Designing a nanobody against 8-oxo-dGTP diphosphatase

A surface that mixes greasy side chains, charged groups and exposed backbone asks two things of a binder: cover the hydrocarbon, and offer partners to the polar atoms that lose their water. This site on 8-oxo-dGTP diphosphatase from an Acidobacteriota bacterium is such a surface, with leucines beside acidic residues on a helix, flanked by strands and loops. All structures and binding outcomes described here come from computation, not from measurement.

The target sequence is: MTQAEIVVALIVNVEGRFLFQKRHALNPVMPNLWELPGGKKESDETSLEGVKREVLEELGISGLDWEPILPSLEPQQGEGRFLGLYRTRFEGTFITSLSWGWFTAAEALRLQLPDLTRELISDLLPGT

The starting nanobody sequence is: EVQLVESGGGLVQAGGSLRLSCVASGITVGKVMMAWYRQPPGNERDWVATIWRGMTYYADSVKGRFTVSRDNAKNTLYLQMNSLEPEDTATYYCWDLRNWIWGQGTLVTVSS

Co-folded model of the target and the binder:
Amino acid sequence: MTQAEIVVALIVNVEGRFLFQKRHALNPVMPNLWELPGGKKESDETSLEGVKREVLEELGISGLDWEPILPSLEPQQGEGRFLGLYRTRFEGTFITSLSWGWFTAAEALRLQLPDLTRELISDLLPGT
Amino acid sequence: EVQLVESGGGLVQAGGSLRLSCVASGITVGKVMMAWYRQPPGNERDWVATIWRGMTYYADSVKGRFTVSRDNAKNTLYLQMNSLEPEDTATYYCWDLRNWIWGQGTLVTVSS
Repeated sequence: MTQAEIVVALIVNVEGRFLFQKRHALNPVMPNLWELPGGKKESDETSLEGVKREVLEELGISGLDWEPILPSLEPQQGEGRFLGLYRTRFEGTFITSLSWGWFTAAEALRLQLPDLTRELISDLLPGT
Repeated sequence: EVQLVESGGGLVQAGGSLRLSCVASGITVGKVMMAWYRQPPGNERDWVATIWRGMTYYADSVKGRFTVSRDNAKNTLYLQMNSLEPEDTATYYCWDLRNWIWGQGTLVTVSS
């Protein structure tokens, strides 16, 4: 009933680093935490349409080639997250009012992250 | 370095079953997000299934017919494919999130 459907963008540069943004200090939800671009999926759109919309809204970019990693929002098995996940490679400029940076997975794990983001990034590291 | 080796493909009649295997080295299968993709002859690569932290996700075209699983002791990812249809004919690849380069895969041919 109240479980949010979330779409997330893994935007990767040529060096293999991921784009993160820092939530505004005055944001009522998780202020000052770092996050991947994304947000809630709207009911009248696909997960792909949602990730494109969120990235356009947050970064002012469009026309990217998106590779689906997890385009289904509902797990068939498990007590999981309602998550849509897409990856794209990007080189260029973007517009944001937030602090941002390009981080490896290891660097990102040292940031203050929401729990879901930490779980996702942990699973991007190579096995030891 | 990470290595993923797919196997188990072959020729099968419509309605039949196959189990594909992906033996991994350089990663621990149970600790990373992993997925199966397929590329039908002459077509774009399609996402098939993802396994992440015990959760499984499937493309609509394979739901109820395909099951992704893993055997952590063998560091192996599996794709059990049942009720195969000619449209399932493709080269199947296993994959982790970070891999931009595709290997050889394993060919599945479903005849009518």

Numbering runs sequentially along each chain and follows no antibody scheme. Each variant is made from and compared with the template, the best design so far. All replacements are in the binder, whose variable loops are CDR1, CDR2 and CDR3.

What does Thr50Leu, in CDR2, do? It is predicted to weaken binding greatly. Thr50 hydrogen-bonds to the backbone of target Ile69 and rests against target Leu70. Leucine is bulkier and has no hydroxyl, so it may crowd this spot while giving up the bond, though the variant has no reliable bound structure to check.

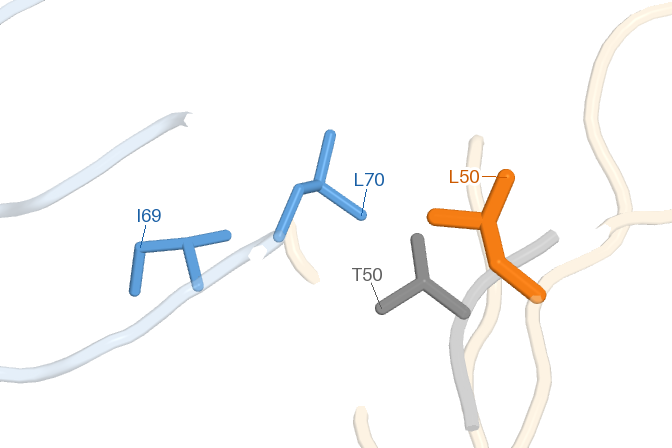
Thr50Leu, with the old side chain gray, the new one orange, and target Ile69 and Leu70 blue. These views use one predicted model apiece and draw its polar contacts as dashes; only those that persist from model to model count as bonds in the text.

How does Tyr57Val, further along CDR2, fare? Predicted binding is far weaker. Tyr57 lies against target Leu70, Ser72, Glu74 and Pro75 and hydrogen-bonds to the backbone of target Arg81. The variant cannot be placed with confidence, and valine is probably too short to span this surface.

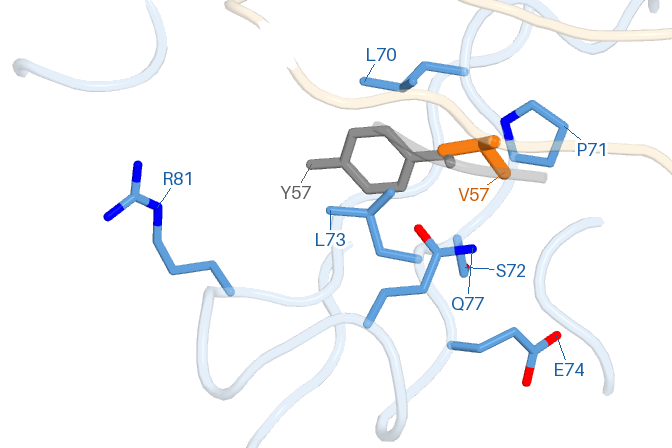
Tyr57Val beside target Leu70, Ser72, Glu74 and Arg81.

What about Arg98Thr in CDR3? This variant is predicted to bind worse. Arg98 touches target Leu124 and Pro126 and hydrogen-bonds to the backbone of that leucine. Threonine may lack the reach to do the same, although its position is uncertain.

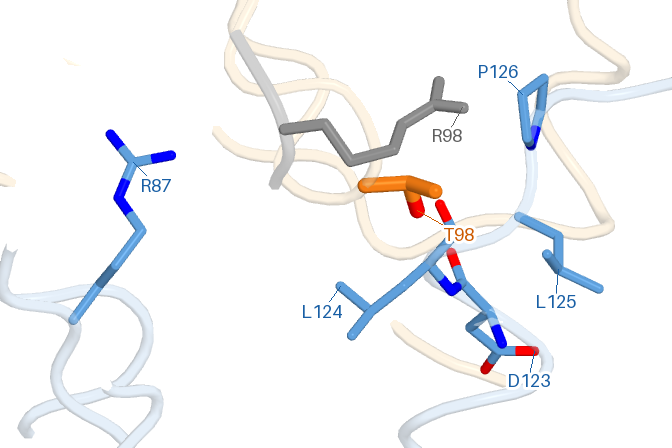
Arg98Thr, overlaid on the template's pose, near target Leu124 and Pro126.

What happens when Ile27Phe, Tyr57Arg and Leu97Phe change all three loops together? They are expected to reduce affinity sharply, and no clear binding mode emerges. Ile27 has no lasting target contact, while Leu97 sits against target Ile69 and Leu124 and hydrogen-bonds through its backbone to target Arg87. Losing the ring at 57 or adding bulk at 97 could be responsible, but the effects cannot be separated.

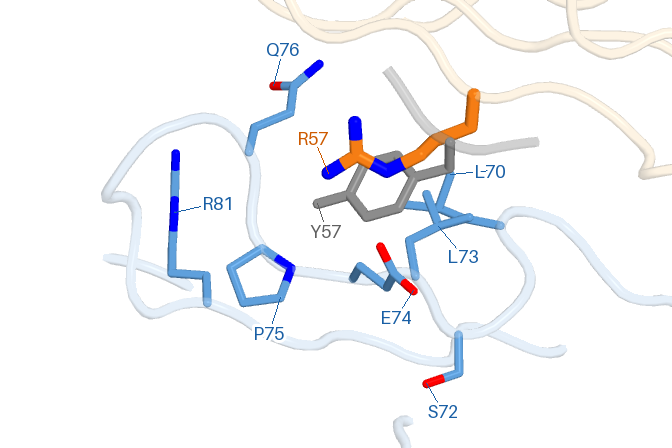
Tyr57Arg among target Leu70, Ser72, Glu74, Pro75 and Arg81.

How does Tyr57Trp compare? It is predicted to bind better and becomes the template. Tryptophan keeps the contacts with target Leu70, Ser72, Glu74 and Pro75, while hydrogen bonding moves from the backbone of target Arg81 to that of Ser72 and Leu73. A broad ring that still carries a hydrogen-bond donor seems to suit this loop.

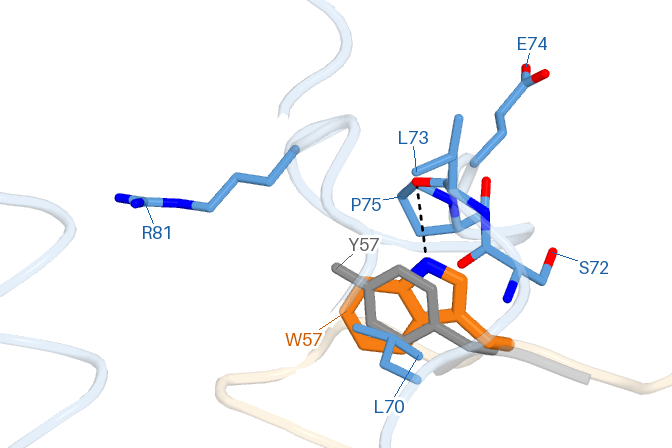
Tyr57Trp with target Leu70, Ser72, Leu73, Glu74 and Pro75.

What follows from adding a small side chain to CDR2 with Gly54Ser? Predicted binding is weaker, with no dependable placement. Gly54 only grazes target Gln77 and Gly78, so its contacts explain little. Glycine permits backbone angles that other residues resist, and this turn may need that freedom.

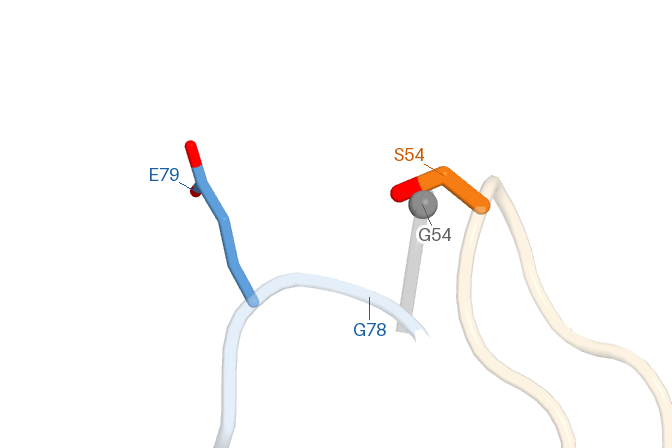
Gly54Ser next to target Gly78 and Glu79.

How do Arg53Leu, Trp57His and Leu97Ile work as a set? The variant is predicted to bind far worse, and its arrangement on the target is unresolved. Leucine cannot keep the salt bridge between Arg53 in CDR2 and target Asp123. Histidine offers a smaller ring to the surface around target Leu70, and isoleucine changes the shape facing target Ile69 and Leu124. Any of these may contribute.

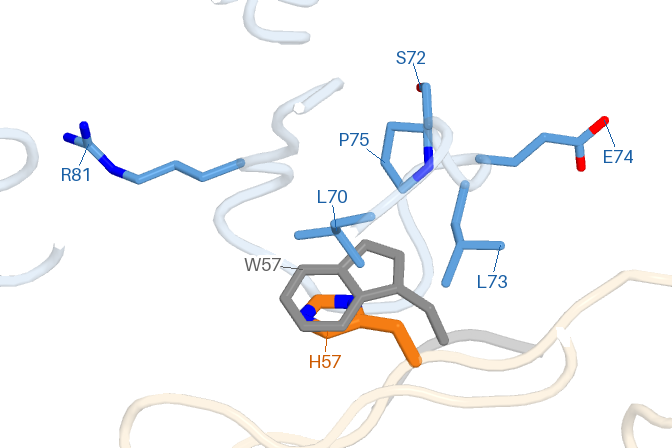
Trp57His near target Leu70, Ser72, Glu74 and Pro75.

And if Gly54Ser comes with Thr56Arg and Arg98Asn? Predicted binding is much weaker, leaving no trustworthy model of the complex. In the template, Thr56 in CDR2 pairs backbone to backbone with target Gln76 and Gln77, and Arg98 lies against target Leu124 and Pro126. The serine is already unfavorable alone, and a long arginine at 56 or a short asparagine at 98 may add to the cost.

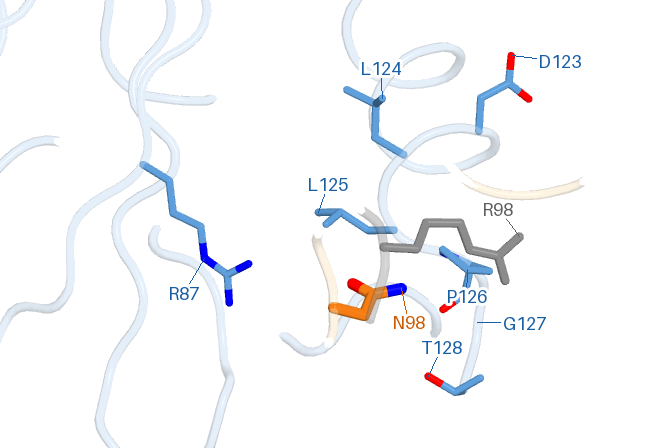
Arg98Asn beside target Arg87 and the stretch from Asp123 to Thr128.

What does Leu97Pro do in CDR3? It is predicted to strengthen binding and joins Trp57 in the template. Proline touches target Ile69 and Leu124, just as leucine does. Elsewhere, binder Arg53 gains a salt bridge to target Glu119, while binder Met55 loses contact with target Gly78 and Arg81, and Trp57 loses its bond to the backbone of target Ser72. Proline restricts the backbone and may steady the loop, but these mixed changes do not establish a cause.

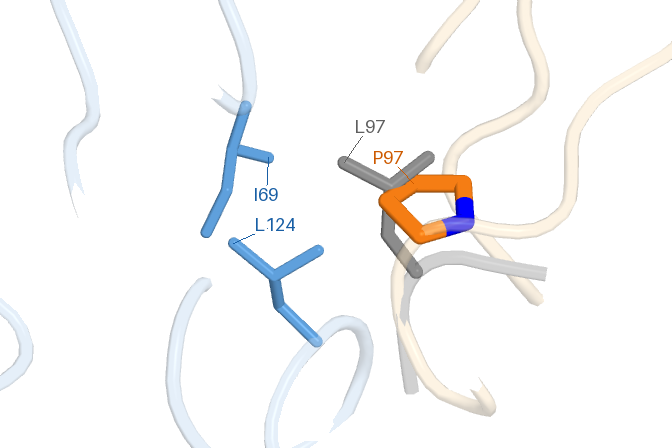
Leu97Pro with target Ile69 and Leu124.

How does CDR2 respond to Trp52Asp? The replacement is expected to reduce affinity greatly. Trp52 covers target Leu83, Leu116, Glu119, Leu120 and Asp123 and hydrogen-bonds to that aspartate. The variant has no convincing fit, plausibly because it uncovers the leucines and brings a negative charge toward acidic neighbors.

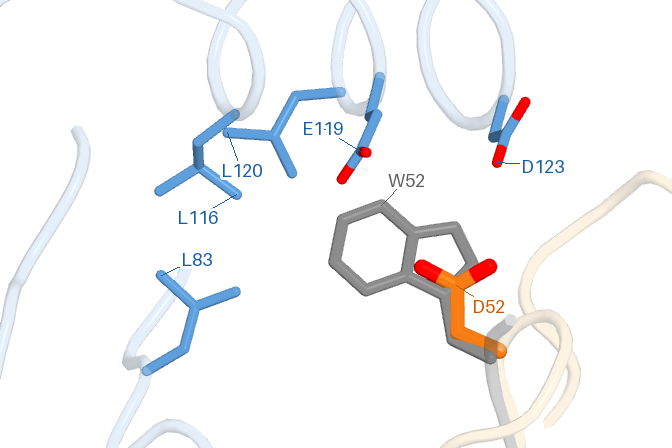
Trp52Asp, overlaid on the template's pose, among target Leu83, Leu116, Glu119, Leu120 and Asp123.

What comes of combining Arg53Ser, Gly54Ser and Thr56Trp? This variant is predicted to bind far worse, and where it sits is unclear. It removes the charge that pairs with target Glu119 and Asp123, replaces the glycine again, and adds bulk where the binder's backbone bonds to target Gln76. The lost salt bridges are a reasonable suspect, but no variant tests them alone.

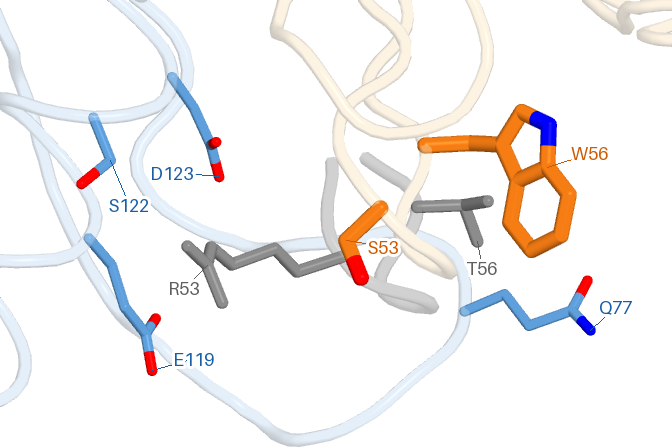
Thr56Trp and Arg53Ser with target Gln77, Glu119, Ser122 and Asp123.

What if one aromatic residue replaces another, as in Trp52Phe? Predicted binding is far weaker, again without a settled pose. Phenylalanine has less surface to lay over the target's leucines and no ring NH to offer target Asp123. Taken with the aspartate variant, this suggests that position 52 depends on tryptophan's size, its donor, or both.

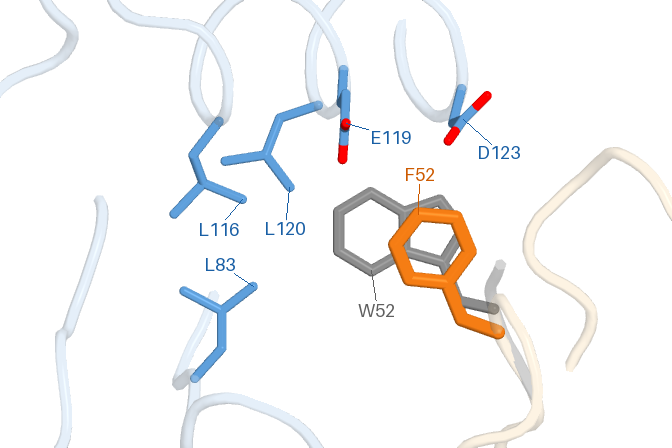
Trp52Phe near target Leu83, Leu116, Glu119, Leu120 and Asp123.

How does Trp95Ile, in CDR3, turn out? It is predicted to weaken binding. Trp95 reaches target Ile69, whereas isoleucine makes no consistent contact. Binder Trp100 also loses touch with Ile69, and binder Arg98 loses a hydrogen bond to target Thr128. A bond from binder Thr50 to the Ile69 backbone and a contact from Met55 to target Gly78 return, but apparently do not compensate.

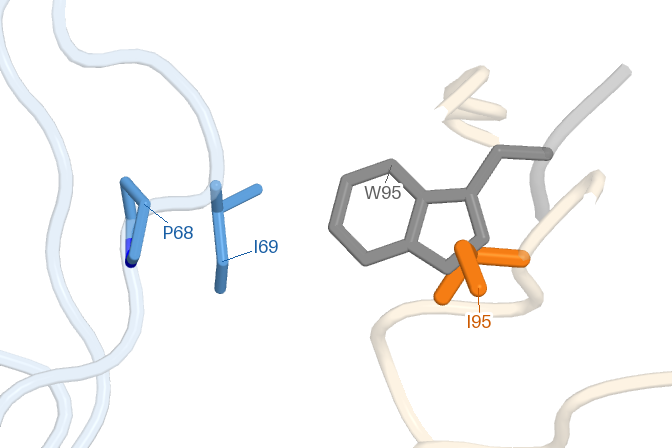
Trp95Ile beside target Pro68 and Ile69.

What is the effect of Trp100Phe in the same loop? The variant is predicted to bind much worse. Trp100 lies across target Glu67, Ile69 and Arg87, where a flat ring can cover the hydrocarbon portions of even charged side chains. Phenylalanine may be too small to bridge them, though the modelled complex is too uncertain to confirm this.

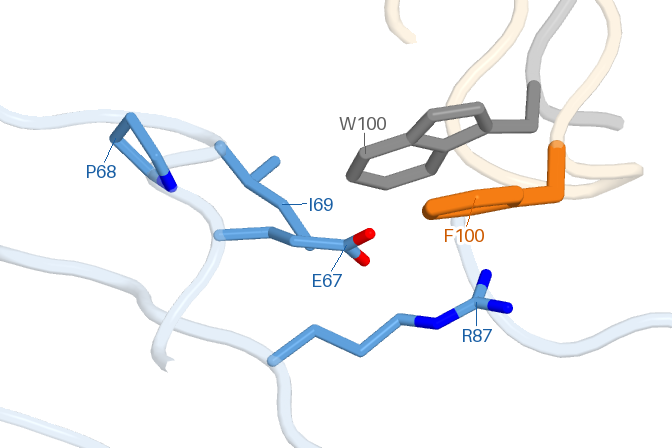
Trp100Phe with target Glu67, Pro68, Ile69 and Arg87.

And the same exchange in CDR2, Trp57Phe? Predicted binding is weaker. In the current template, Trp57 touches target Leu70 and Pro75 and hydrogen-bonds to the backbone of target Arg81. Phenylalanine touches target Leu70, Ser72, Glu74 and Pro75, and binder Met55 gains contact with target Pro75 and Gly78, but the hydrogen bond is gone. Touching more residues apparently does not make up for a smaller ring without a donor.

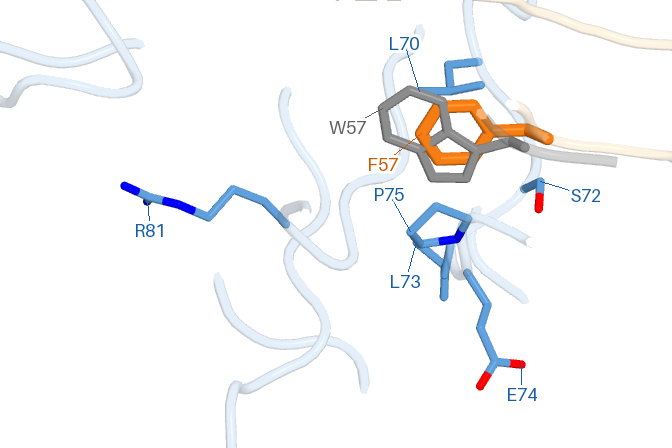
Trp57Phe among target Leu70, Ser72, Glu74, Pro75 and Arg81.

What do Thr56His, Ala59Ile and Arg98Lys do together? They are expected to enhance affinity, and all three are kept. His56 only brushes target Gln76, without threonine's backbone bond. Ile59 in CDR2 has no stable contact, where alanine just grazes target Leu73. Lys98 keeps arginine's contacts with target Asp123, Leu124 and Leu125 and adds Pro126, while a hydrogen bond to the backbone of target Ser122 replaces those to Thr128 and the Leu125 backbone. Lysine is the most engaged of the three, but none can be credited individually.

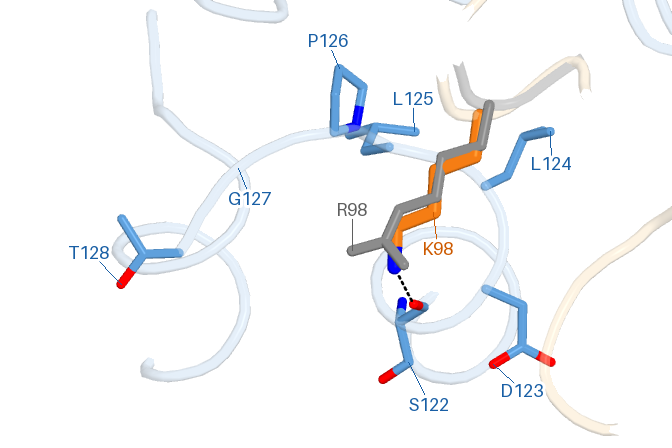
Arg98Lys along the target stretch from Ser122 to Thr128.

The best design overall carries Thr56His, Tyr57Trp, Ala59Ile, Leu97Pro and Arg98Lys. It is predicted to bind far better than the starting nanobody, with moderate confidence in its modelled interface.

Its sequence is: EVQLVESGGGLVQAGGSLRLSCVASGITVGKVMMAWYRQPPGNERDWVATIWRGMHWYIDSVKGRFTVSRDNAKNTLYLQMNSLEPEDTATYYCWDPKNWIWGQGTLVTVSS

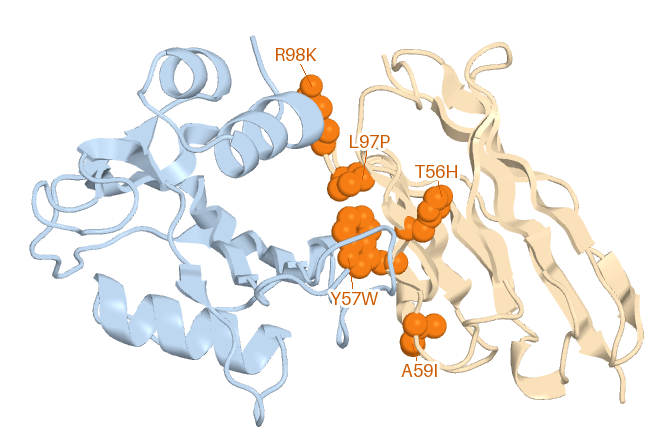
The whole final complex, with the target pale blue, the binder pale orange and side chains that differ from the start as orange spheres.

What, then, does this target want from a binder? The predictions favor broad aromatic side chains over its hydrophobic patches: Trp52 on the leucines beside target Asp123, Trp57 against target Leu70 and the adjoining loop, and Trp95 and Trp100 around target Ile69. At 57, a large ring with a donor does best, although its hydrogen bond varies between models and is absent from the final one.

Around these rings, the favored design keeps Arg53 opposite target Glu119 and Asp123, a small polar threonine at 50 and glycine at 54. Proline is preferred to leucine at 97, and a long, positively charged side chain at 98 appears to suit the end of the target's helix. The case for His56 and Ile59 remains open. The predictions argue against shrinking any of the four tryptophans, putting an acid at 52, placing leucine at 50, giving 54 a serine, or trading the long basic residue at 98 for a short neutral one.